# Minibinder variants against ribosomal protein L13

A methionine, flanked by small residues and ringed by arginines and lysines, marked the binding site on 50S ribosomal protein L13 from the Patescibacteria group. Every structure and every effect on binding described here was predicted by computation, not measured.

Target sequence: MSDNNYENHVIDASGKRLGRVASEVATLLMGKHRTDVARNTVAPVRVKVEHAKKLMISERKRDGKTYVRYSGYPGGLSEFTMQKLIDQKGFSEVVRKAVYGMLPSNRLRAKCMKNLTISE

Starting binder, 72 residues: SEALKAELRRLKELLEAELKLLPGDPEFQFDVDDFADIDPEEVTPEELEIIIMMMRAKLAEMRAERRRREQQ

Modelled complex:
Amino acid sequence: MSDNNYENHVIDASGKRLGRVASEVATLLMGKHRTDVARNTVAPVRVKVEHAKKLMISERKRDGKTYVRYSGYPGGLSEFTMQKLIDQKGFSEVVRKAVYGMLPSNRLRAKCMKNLTISE
Amino acid sequence: SEALKAELRRLKELLEAELKLLPGDPEFQFDVDDFADIDPEEVTPEELEIIIMMMRAKLAEMRAERRRREQQ
């Protein structure tokens, strides 16, 4: 009898669009393919995304898509472009933010994200 | 399938409308276009169904949150 039931998945991001990669990652992290995932639990699924810097992202999207940051100060809402995010934190942060937004907004979301590893 | 692509477009509009009703909420900071950032020539019906399922779940989540806030 095995006491270890962790699933490991590897997704190659090369040449793929962000939405395709992020939705696949989110689905796996949620355990939608498993019949044994209980409510209120994190699925025993790890996902590794490789080659994030080879994602297919148009120049229009890099320059036109923005992200919002809260600084913690009054009036501290700021915007920055996807290209600026890539420059500062890499393609991995772009993927991470997309997956985060796709996952259910509950107390388990942050725990699910710990099962996601992204390499450039 | 054209029916699945039409449903995706409908859900995109609904999600965008819900975002306008919950502005500035850190829990709902996501880009609706990320769900639809796919290659229409390469996407399969199975992938479309997964994306649609996720969009429906997110929409239901946002509507439930808005309803909760309206009761306060």
């Amino acid at each position: 009898m095995s006491d270890n039931n962790y699933e490991n998945h590897v997704i190659d991001a090369s040449g793929k669009r962000l939405g395709r990669v992020a939705s696949e990652v989110a689905t796996l992290l949620m355990g939608k393919h498993r019949t044994d995932v209980a409510r209120n639990t994190v699925a025993p699924v790890r996902v590794k995304v490789e080659h994030a810097k080879k994602l297919m992202i148009s120049e229009r999207k890099r320059d036109g898509k923005t992200y919002v940051r809260y600084s913690g100060y009054p009036g501290g809402l700021s915007e920055f472009t996807m290209q600026k995010l890539i420059d500062q934190k890499g393609f991995s942060e772009v993927v991470r933010k997309a997956v985060y937004g796709m996952l259910p907004s509950n107390r388990l979301r942050a725990k699910c994200m710990k099962n996601l590893t992204i390499s450039e | 399938s054209e029916a699945l692509k039409a449903e995706l477009r409908r859900l995109k509009e609904l999600l965008e409308a819900e975002l306008k009703l919950l502005p500035g909420d850190p829990e709902f900071q996501f880009d609706v276009d990320d769900f639809a950032d796919i290659d229409p020539e390469e996407v399969t019906p199975e992938e479309l169904e997964i994306i649609i399922m996720m969009m429906r779940a997110k929409l239901a989540e946002m509507r439930a949150e808005r309803r909760r806030r309206e009761q306060q």

The binder met that methionine, Met102, and its surroundings mainly through helix 2, helix 3 and the loop connecting them. Each mutant was made from, and compared with, the incumbent, the best design up to that point. All changes were in the binder.

## D37W

Asp37, in the connecting loop, formed salt bridges with target Arg17 and Lys61 and a backbone hydrogen bond with Gly19. Tryptophan was predicted to be harmful and was dropped. The mutant could not be placed reliably, probably because a bulky neutral ring could not replace a carboxylate between two positive charges.

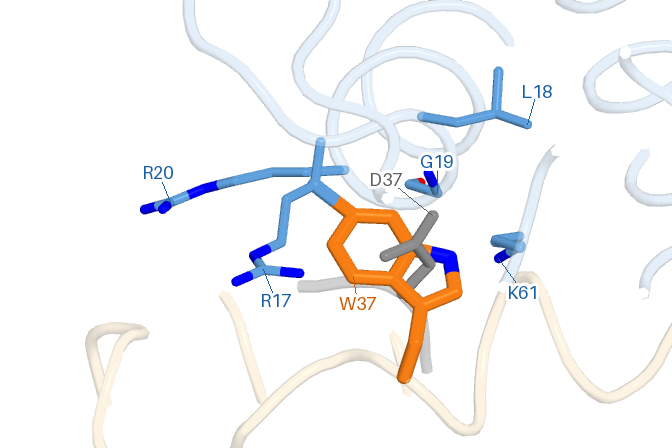
D37W beside target Arg17, Gly19 and Lys61, with the old side chain gray, the new one orange and target residues blue. Only one of the repeated predictions is pictured each time, with dashes for its possible hydrogen bonds; the text counts only contacts that most of the models share.

## P26E and I50V

Pro26 in helix 2 had no consistent target contact, and Ile50 in helix 3 grazed target Thr27. The pair was expected to help, and this mutant became the incumbent. Glu26 brushed target Tyr70, Val50 rested against Ser23, and binder Met54 reached Thr27, although binder Glu27 lost its salt bridge to Arg109. The smaller valine may have let helix 3 sit better, but neither change was tested alone.

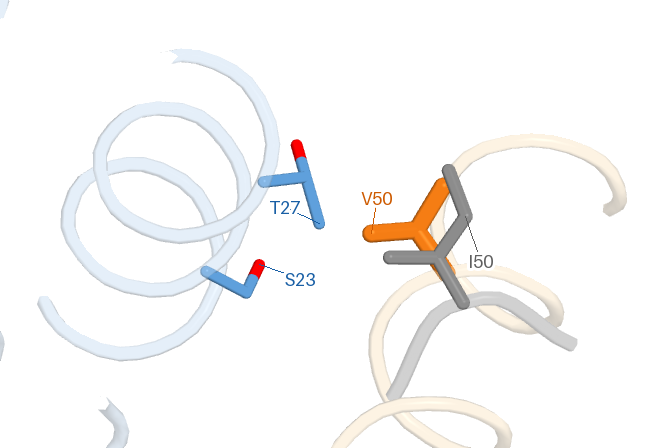
I50V with target Ser23 and Thr27.

## V50H

Val50 lay against target Ser23. Histidine there was computed to be unfavorable, so valine stayed. His50 hydrogen-bonded to target Thr27, while binder Met54 traded Thr27 for Ser23. The new bond apparently did not make up for the larger ring's disturbance of nearby packing.

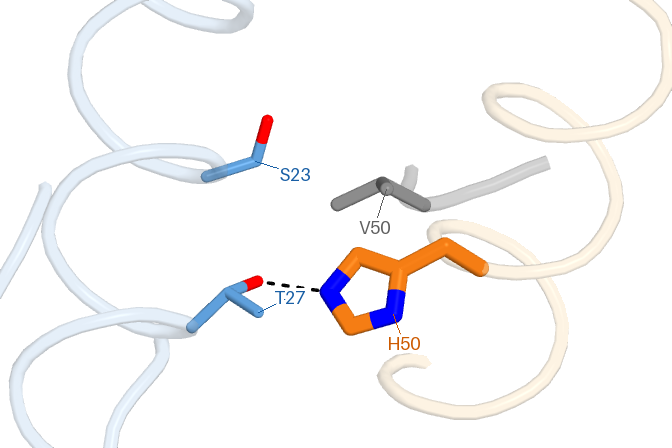
V50H with target Ser23 and Thr27.

## F35I

Phe35 in helix 2 leaned on target Met102. Isoleucine was expected to hurt and was not kept. It only skimmed Met102, with binder Phe30 picking up a contact there. The shorter, branched side chain probably covered the methionine less well than an aromatic face.

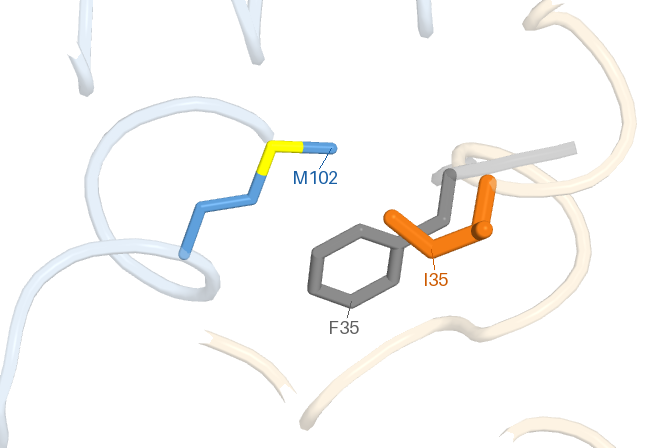
F35I with target Met102.

## E27D and D39N

Glu27 in helix 2 contacted target Ser105 and had a backbone hydrogen bond to Arg109, while loop residue Asp39 grazed Arg17. The changes were predicted to be harmful and were discarded. Asp27 formed a salt bridge with Arg109 and Asn39 stayed peripheral, but binder Asp34 and Asp37 lost their backbone bonds to target Gly19, which may have outweighed the gain.

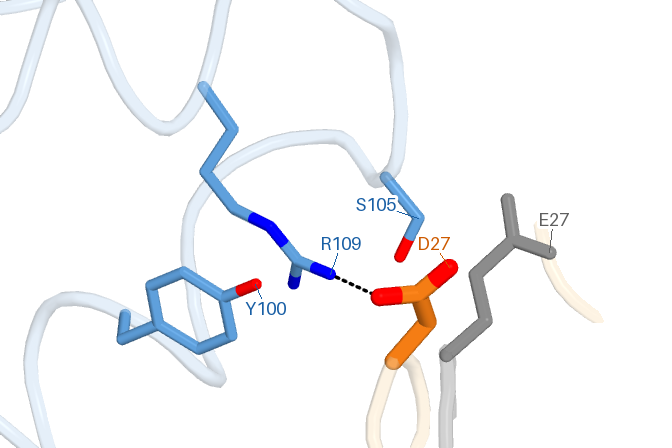
E27D with target Tyr100, Ser105 and Arg109.

## D34L and K58Y

Asp34 in helix 2 touched target Leu18 and Ala98, bonded to the Gly19 backbone and formed salt bridges with Lys61 and Lys65. Lys58 in helix 3 lay against target Met102 and hydrogen-bonded to the backbone of Gly101 and Leu103. The pair was predicted to be harmless but no improvement, and the incumbent stayed. In a shifted pose, Leu34 contacted Leu18, Gly19, Ala98 and Met102, and Tyr58 rested on Gly101. A gain at one position may have masked a loss at the other.

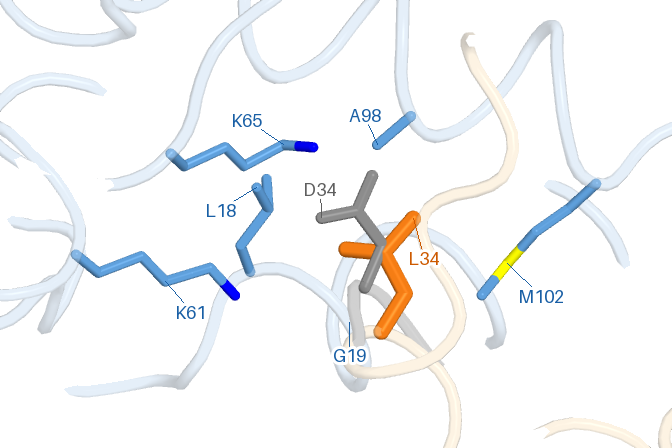
D34L among target Leu18, Lys61, Lys65, Ala98 and Met102.

## K58Q

Lys58 bonded to the target backbone at Gly101 and Leu103, close to the like charge of Arg109. Glutamine was computed to be very unfavorable and was rejected. No dependable pose emerged, suggesting that lysine's reach and charged hydrogen bonds mattered more than any repulsion from the arginine.

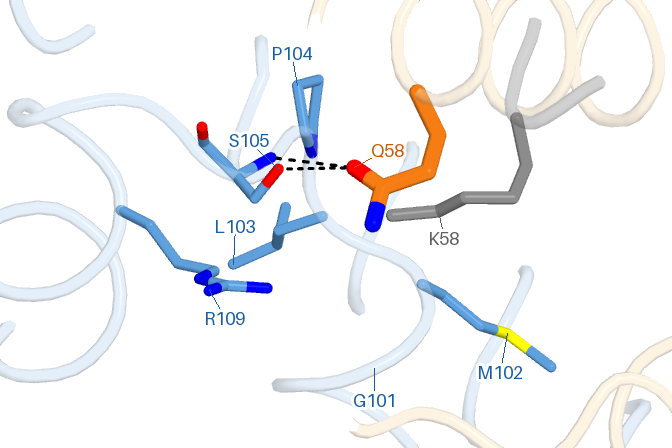
K58Q with target Gly101, Met102, Leu103 and Arg109.

## I38Y and E61L

Loop residue Ile38 sat against target Gly19 and Arg20. Glu61 in helix 3 touched target Pro104 and Ser105, bonding to the latter's backbone. The changes were expected to hurt badly and were dropped. The binder's placement became uncertain, with crowding by the tyrosine and loss of the hydrogen bond both plausible causes.

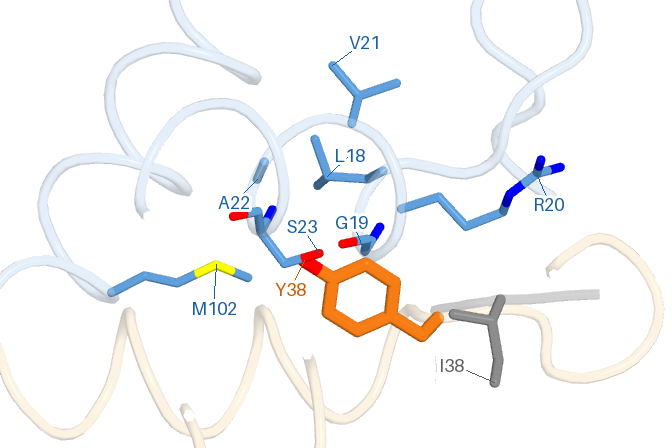
I38Y, laid onto the earlier design's pose, near target Gly19, Arg20, Ser23 and Met102.

## Q29Y and D37Q

Gln29 in helix 2 lightly touched target Tyr70 and Gly101, while Asp37 paired with Arg17 and Lys61. This mutant was predicted to be very harmful and was set aside. It had no reliable pose. Losing the charge at 37 was a likely contributor, as with D37W, though the tyrosine may have added to the cost.

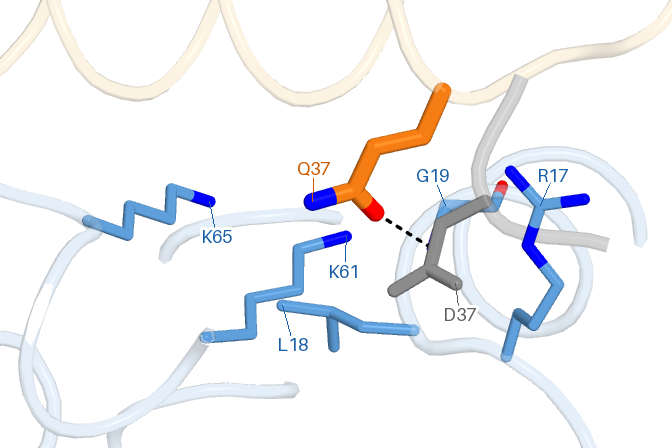
D37Q with target Arg17, Gly19, Lys61 and Lys65.

## D37P and D39A

Asp37 engaged target Arg17, Leu18, Gly19 and Lys61, whereas Asp39 only brushed Arg17. Replacing both was computed to be strongly unfavorable, and the aspartates stayed. The complex could not be modelled with confidence. Two negative charges had left a basic patch, and proline may also have distorted the loop.

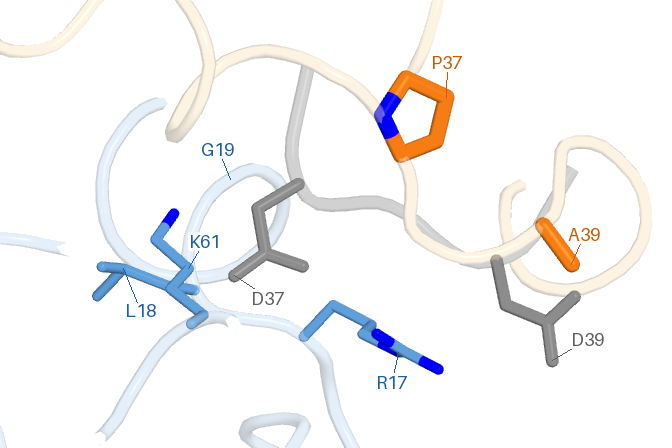
D37P and D39A, laid onto the earlier design's pose, near target Arg17, Leu18, Gly19 and Lys61.

## D34V

Asp34 paired with target Lys61 and Lys65 but also lay against nonpolar Leu18 and Ala98. Valine was predicted to be very helpful, and this mutant became the incumbent. Val34 nestled against Ala98 and Met102, and the pose shifted. Binder Glu26 now touched target Tyr67 and Arg69 and made a backbone hydrogen bond with Val68, while binder Asp31 lost its salt bridge to Lys65.

A small hydrophobic side chain probably suited this spot better than a carboxylate, which is costly to strip of water. That reading also fitted D34L, if K58Y had cancelled its benefit.

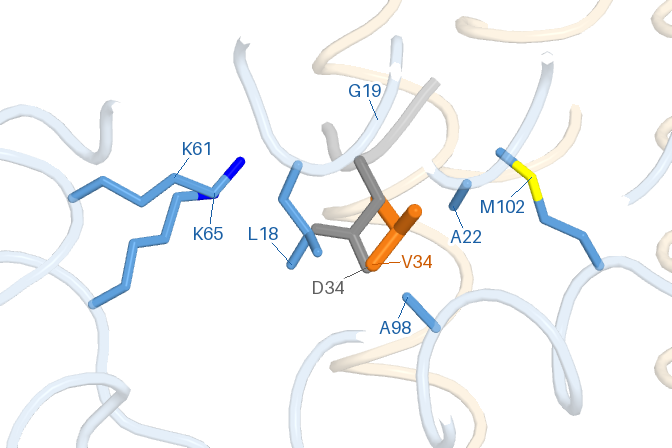
D34V among target Leu18, Lys61, Lys65, Ala98 and Met102.

## F30Q and D33G

In the new pose, Phe30 in helix 2 lay among target Tyr67, Met82, Lys97 and Ala98. Nearby Asp33 formed salt bridges with target Lys61 and Lys65 and a hydrogen bond with Tyr67. The pair was expected to hurt and was not kept. The binder moved, leaving Gln30 against Tyr67 and Val68 and Gly33 with only a backbone bond to Lys65. Lost aromatic packing, lost charge pairing and glycine's flexibility could each have contributed.

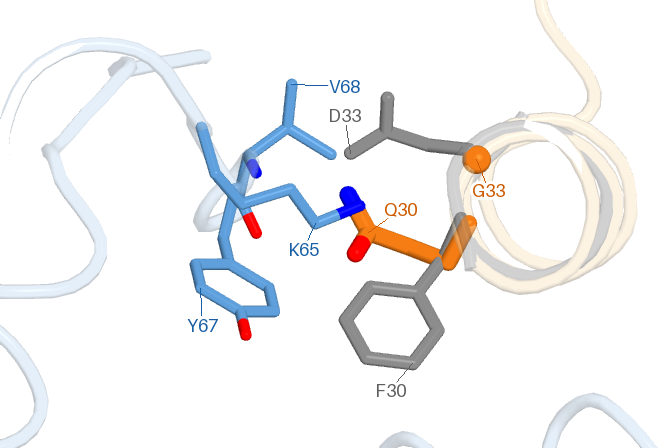
F30Q and D33G, with the old binder laid onto the new pose, near target Lys65, Tyr67 and Val68.

## E42I

Loop residue Glu42 made only glancing contact with target Arg17 and Arg20. Isoleucine was computed to be roughly neutral, and the incumbent stayed. Ile42 just reached Arg20, so the position seemed too peripheral for its charge to matter much.

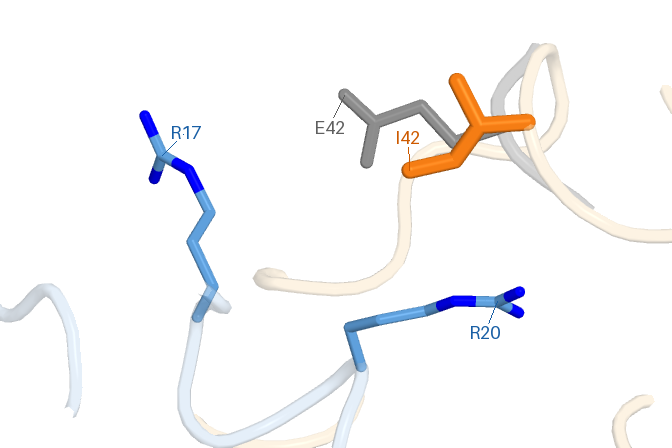
E42I with target Arg17 and Arg20.

## Q29A and V50I

Gln29 now lay on target Tyr67 and bonded to the Val68 backbone, while Val50 touched Thr27 and Lys32. The changes were predicted to be very harmful and were discarded. Ala29 had no lasting contact, Ile50 merely grazed Thr27, and the pose shifted, breaking binder Glu26's backbone bond to the target strand. Losing glutamine's anchor, adding bulk at 50, or both may have been responsible.

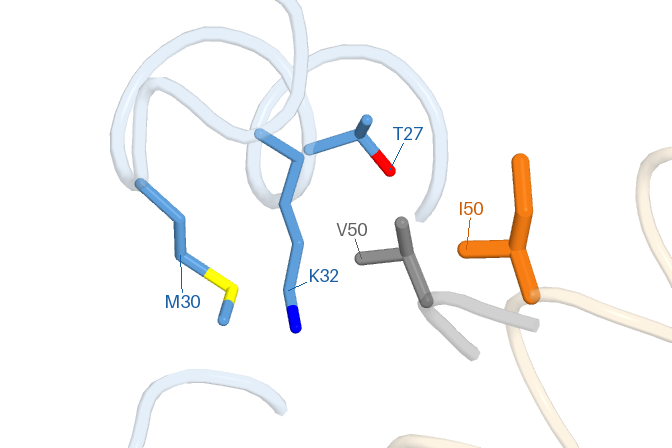
V50I with target Thr27, Met30 and Lys32.

## F30V

Phe30 occupied the patch formed by target Tyr67, Met82, Lys97 and Ala98. Valine was expected to hurt greatly and was rejected. It found no steady partner, and in the altered pose binder Glu26 lost its bonds to target Val68 and Arg69. The large ring probably helped seat helix 2 beside that strand.

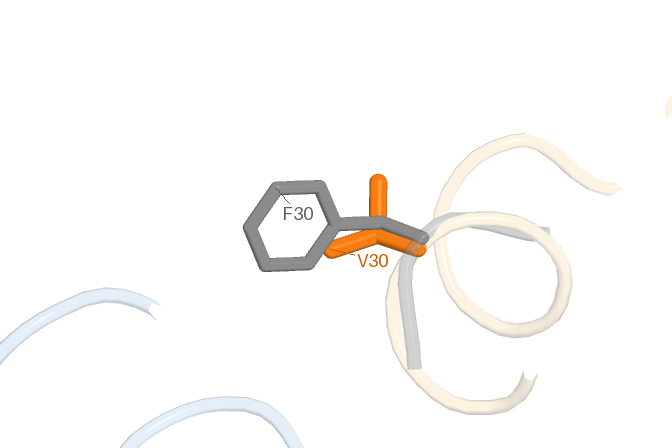
F30V, with the old binder laid onto the new pose and no target residue close enough to draw.

## E42W and E47D

Glu42 skimmed target Arg17 and Arg20. Glu47 in helix 3 formed a salt bridge with Arg20, near the like charge of target Glu24. The pair was computed to be highly unfavorable and was dropped. No trustworthy pose remained. Aspartate's shorter reach may have mattered, but so may tryptophan's bulk, even where isoleucine had been tolerated.

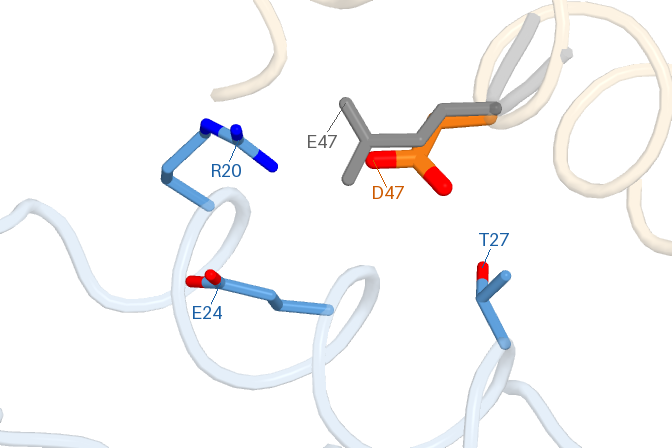
E47D, laid onto the earlier design's pose, near target Arg20, Glu24 and Thr27.

## M54S and K58Q

Met54 in helix 3 touched target Ala26, Met30 and Met102, and Lys58 bonded to the Gly101 backbone. The changes were predicted to be very harmful, and neither was kept. The binder could not be placed reliably. K58Q alone had done as much to an earlier incumbent, so serine's share was unclear, though it presumably gave up hydrophobic packing.

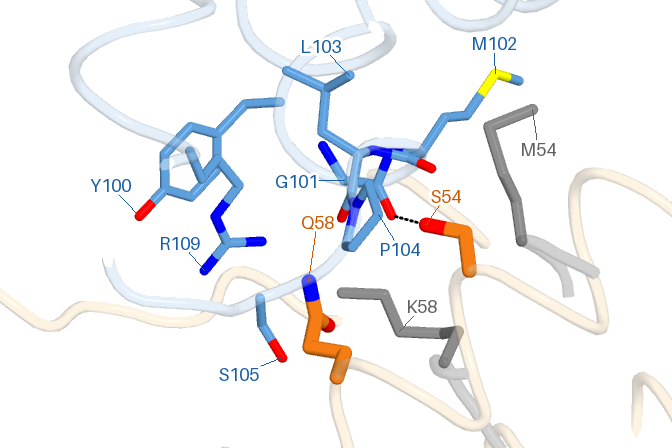
M54S and K58Q with target Gly101, Met102, Leu103 and Arg109.

## M54F

Met54 fitted among target Ala26, Met30 and Met102. Phenylalanine was expected to hurt severely, and methionine stayed. The ring kept those partners and added Thr27, but the binder shifted and its Glu26 lost its hold on target Tyr67 and Val68. A rigid ring perhaps fitted here only at the expense of contacts elsewhere.

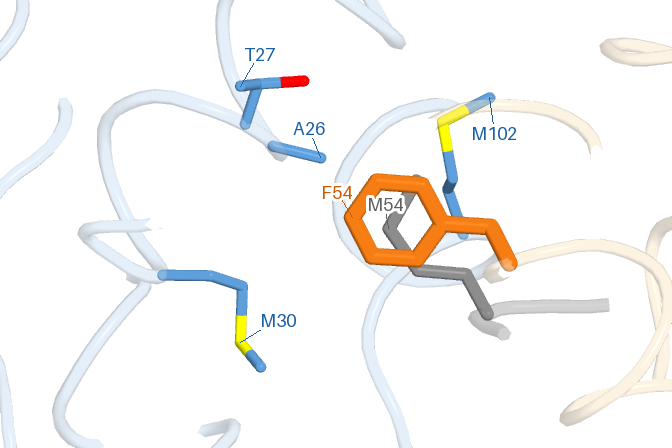
M54F with target Ala26, Thr27, Met30 and Met102.

## Q29G and E47D

Gln29 engaged target Tyr67 and Val68, and Glu47 paired with Arg20. This mutant was computed to be very unfavorable and was rejected. Asp47 kept the salt bridge, but Gly29 made no stable contact, and binder Glu26 lost its backbone bond to Val68 as the pose moved. The resemblance to the Q29A mutant pointed toward position 29, although neither change was isolated.

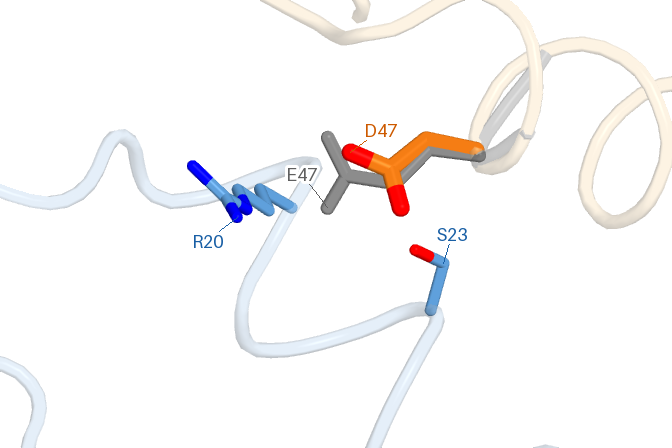
E47D, with the old binder laid onto the new pose, near target Arg20 and Ser23.

## P26E, D34V and I50V together

The best design overall was the D34V mutant, which also carried P26E and I50V. Together, the changes were predicted to be very helpful relative to the start.

Final sequence: SEALKAELRRLKELLEAELKLLPGDEEFQFDVDVFADIDPEEVTPEELEVIIMMMRAKLAEMRAERRRREQQ

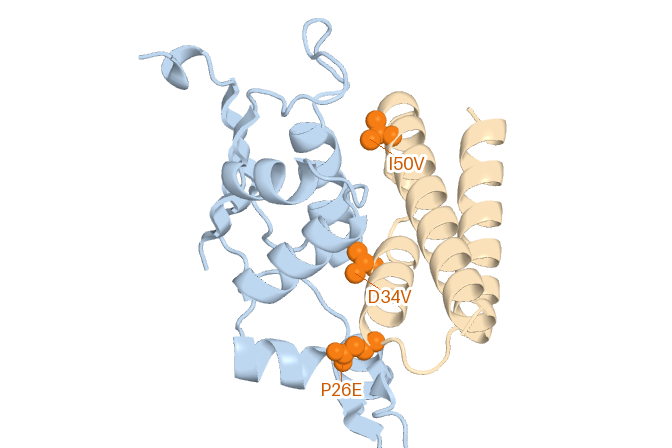
The whole final complex, with the target pale blue, the binder pale orange and side chains that differ from the start as orange spheres.

## What the target wanted from a binder

The predictions favored a hydrophobic center around target Ala98 and Met102: a small nonpolar residue at binder position 34, phenylalanines at 30 and 35, and a flexible methionine at 54. Around it, they favored binder Asp37 facing target Arg17 and Lys61, and binder Lys58 reaching the Gly101 backbone.

Support for other binder residues came from paired changes and was less certain. These were Glu26 and Gln29 along the target strand at Tyr67 and Val68, Asp33 by the lysines, Ile38 against Gly19, and Glu47 opposite Arg20. Valine fared best at 50, and position 42 tolerated isoleucine.

The predictions disfavored removing the charge at 37, shrinking either phenylalanine, and placing glutamine at 58 or a ring at 50 or 54. An added local contact was no guarantee of better predicted binding, especially when helix 2 lost its backbone bond to the target strand.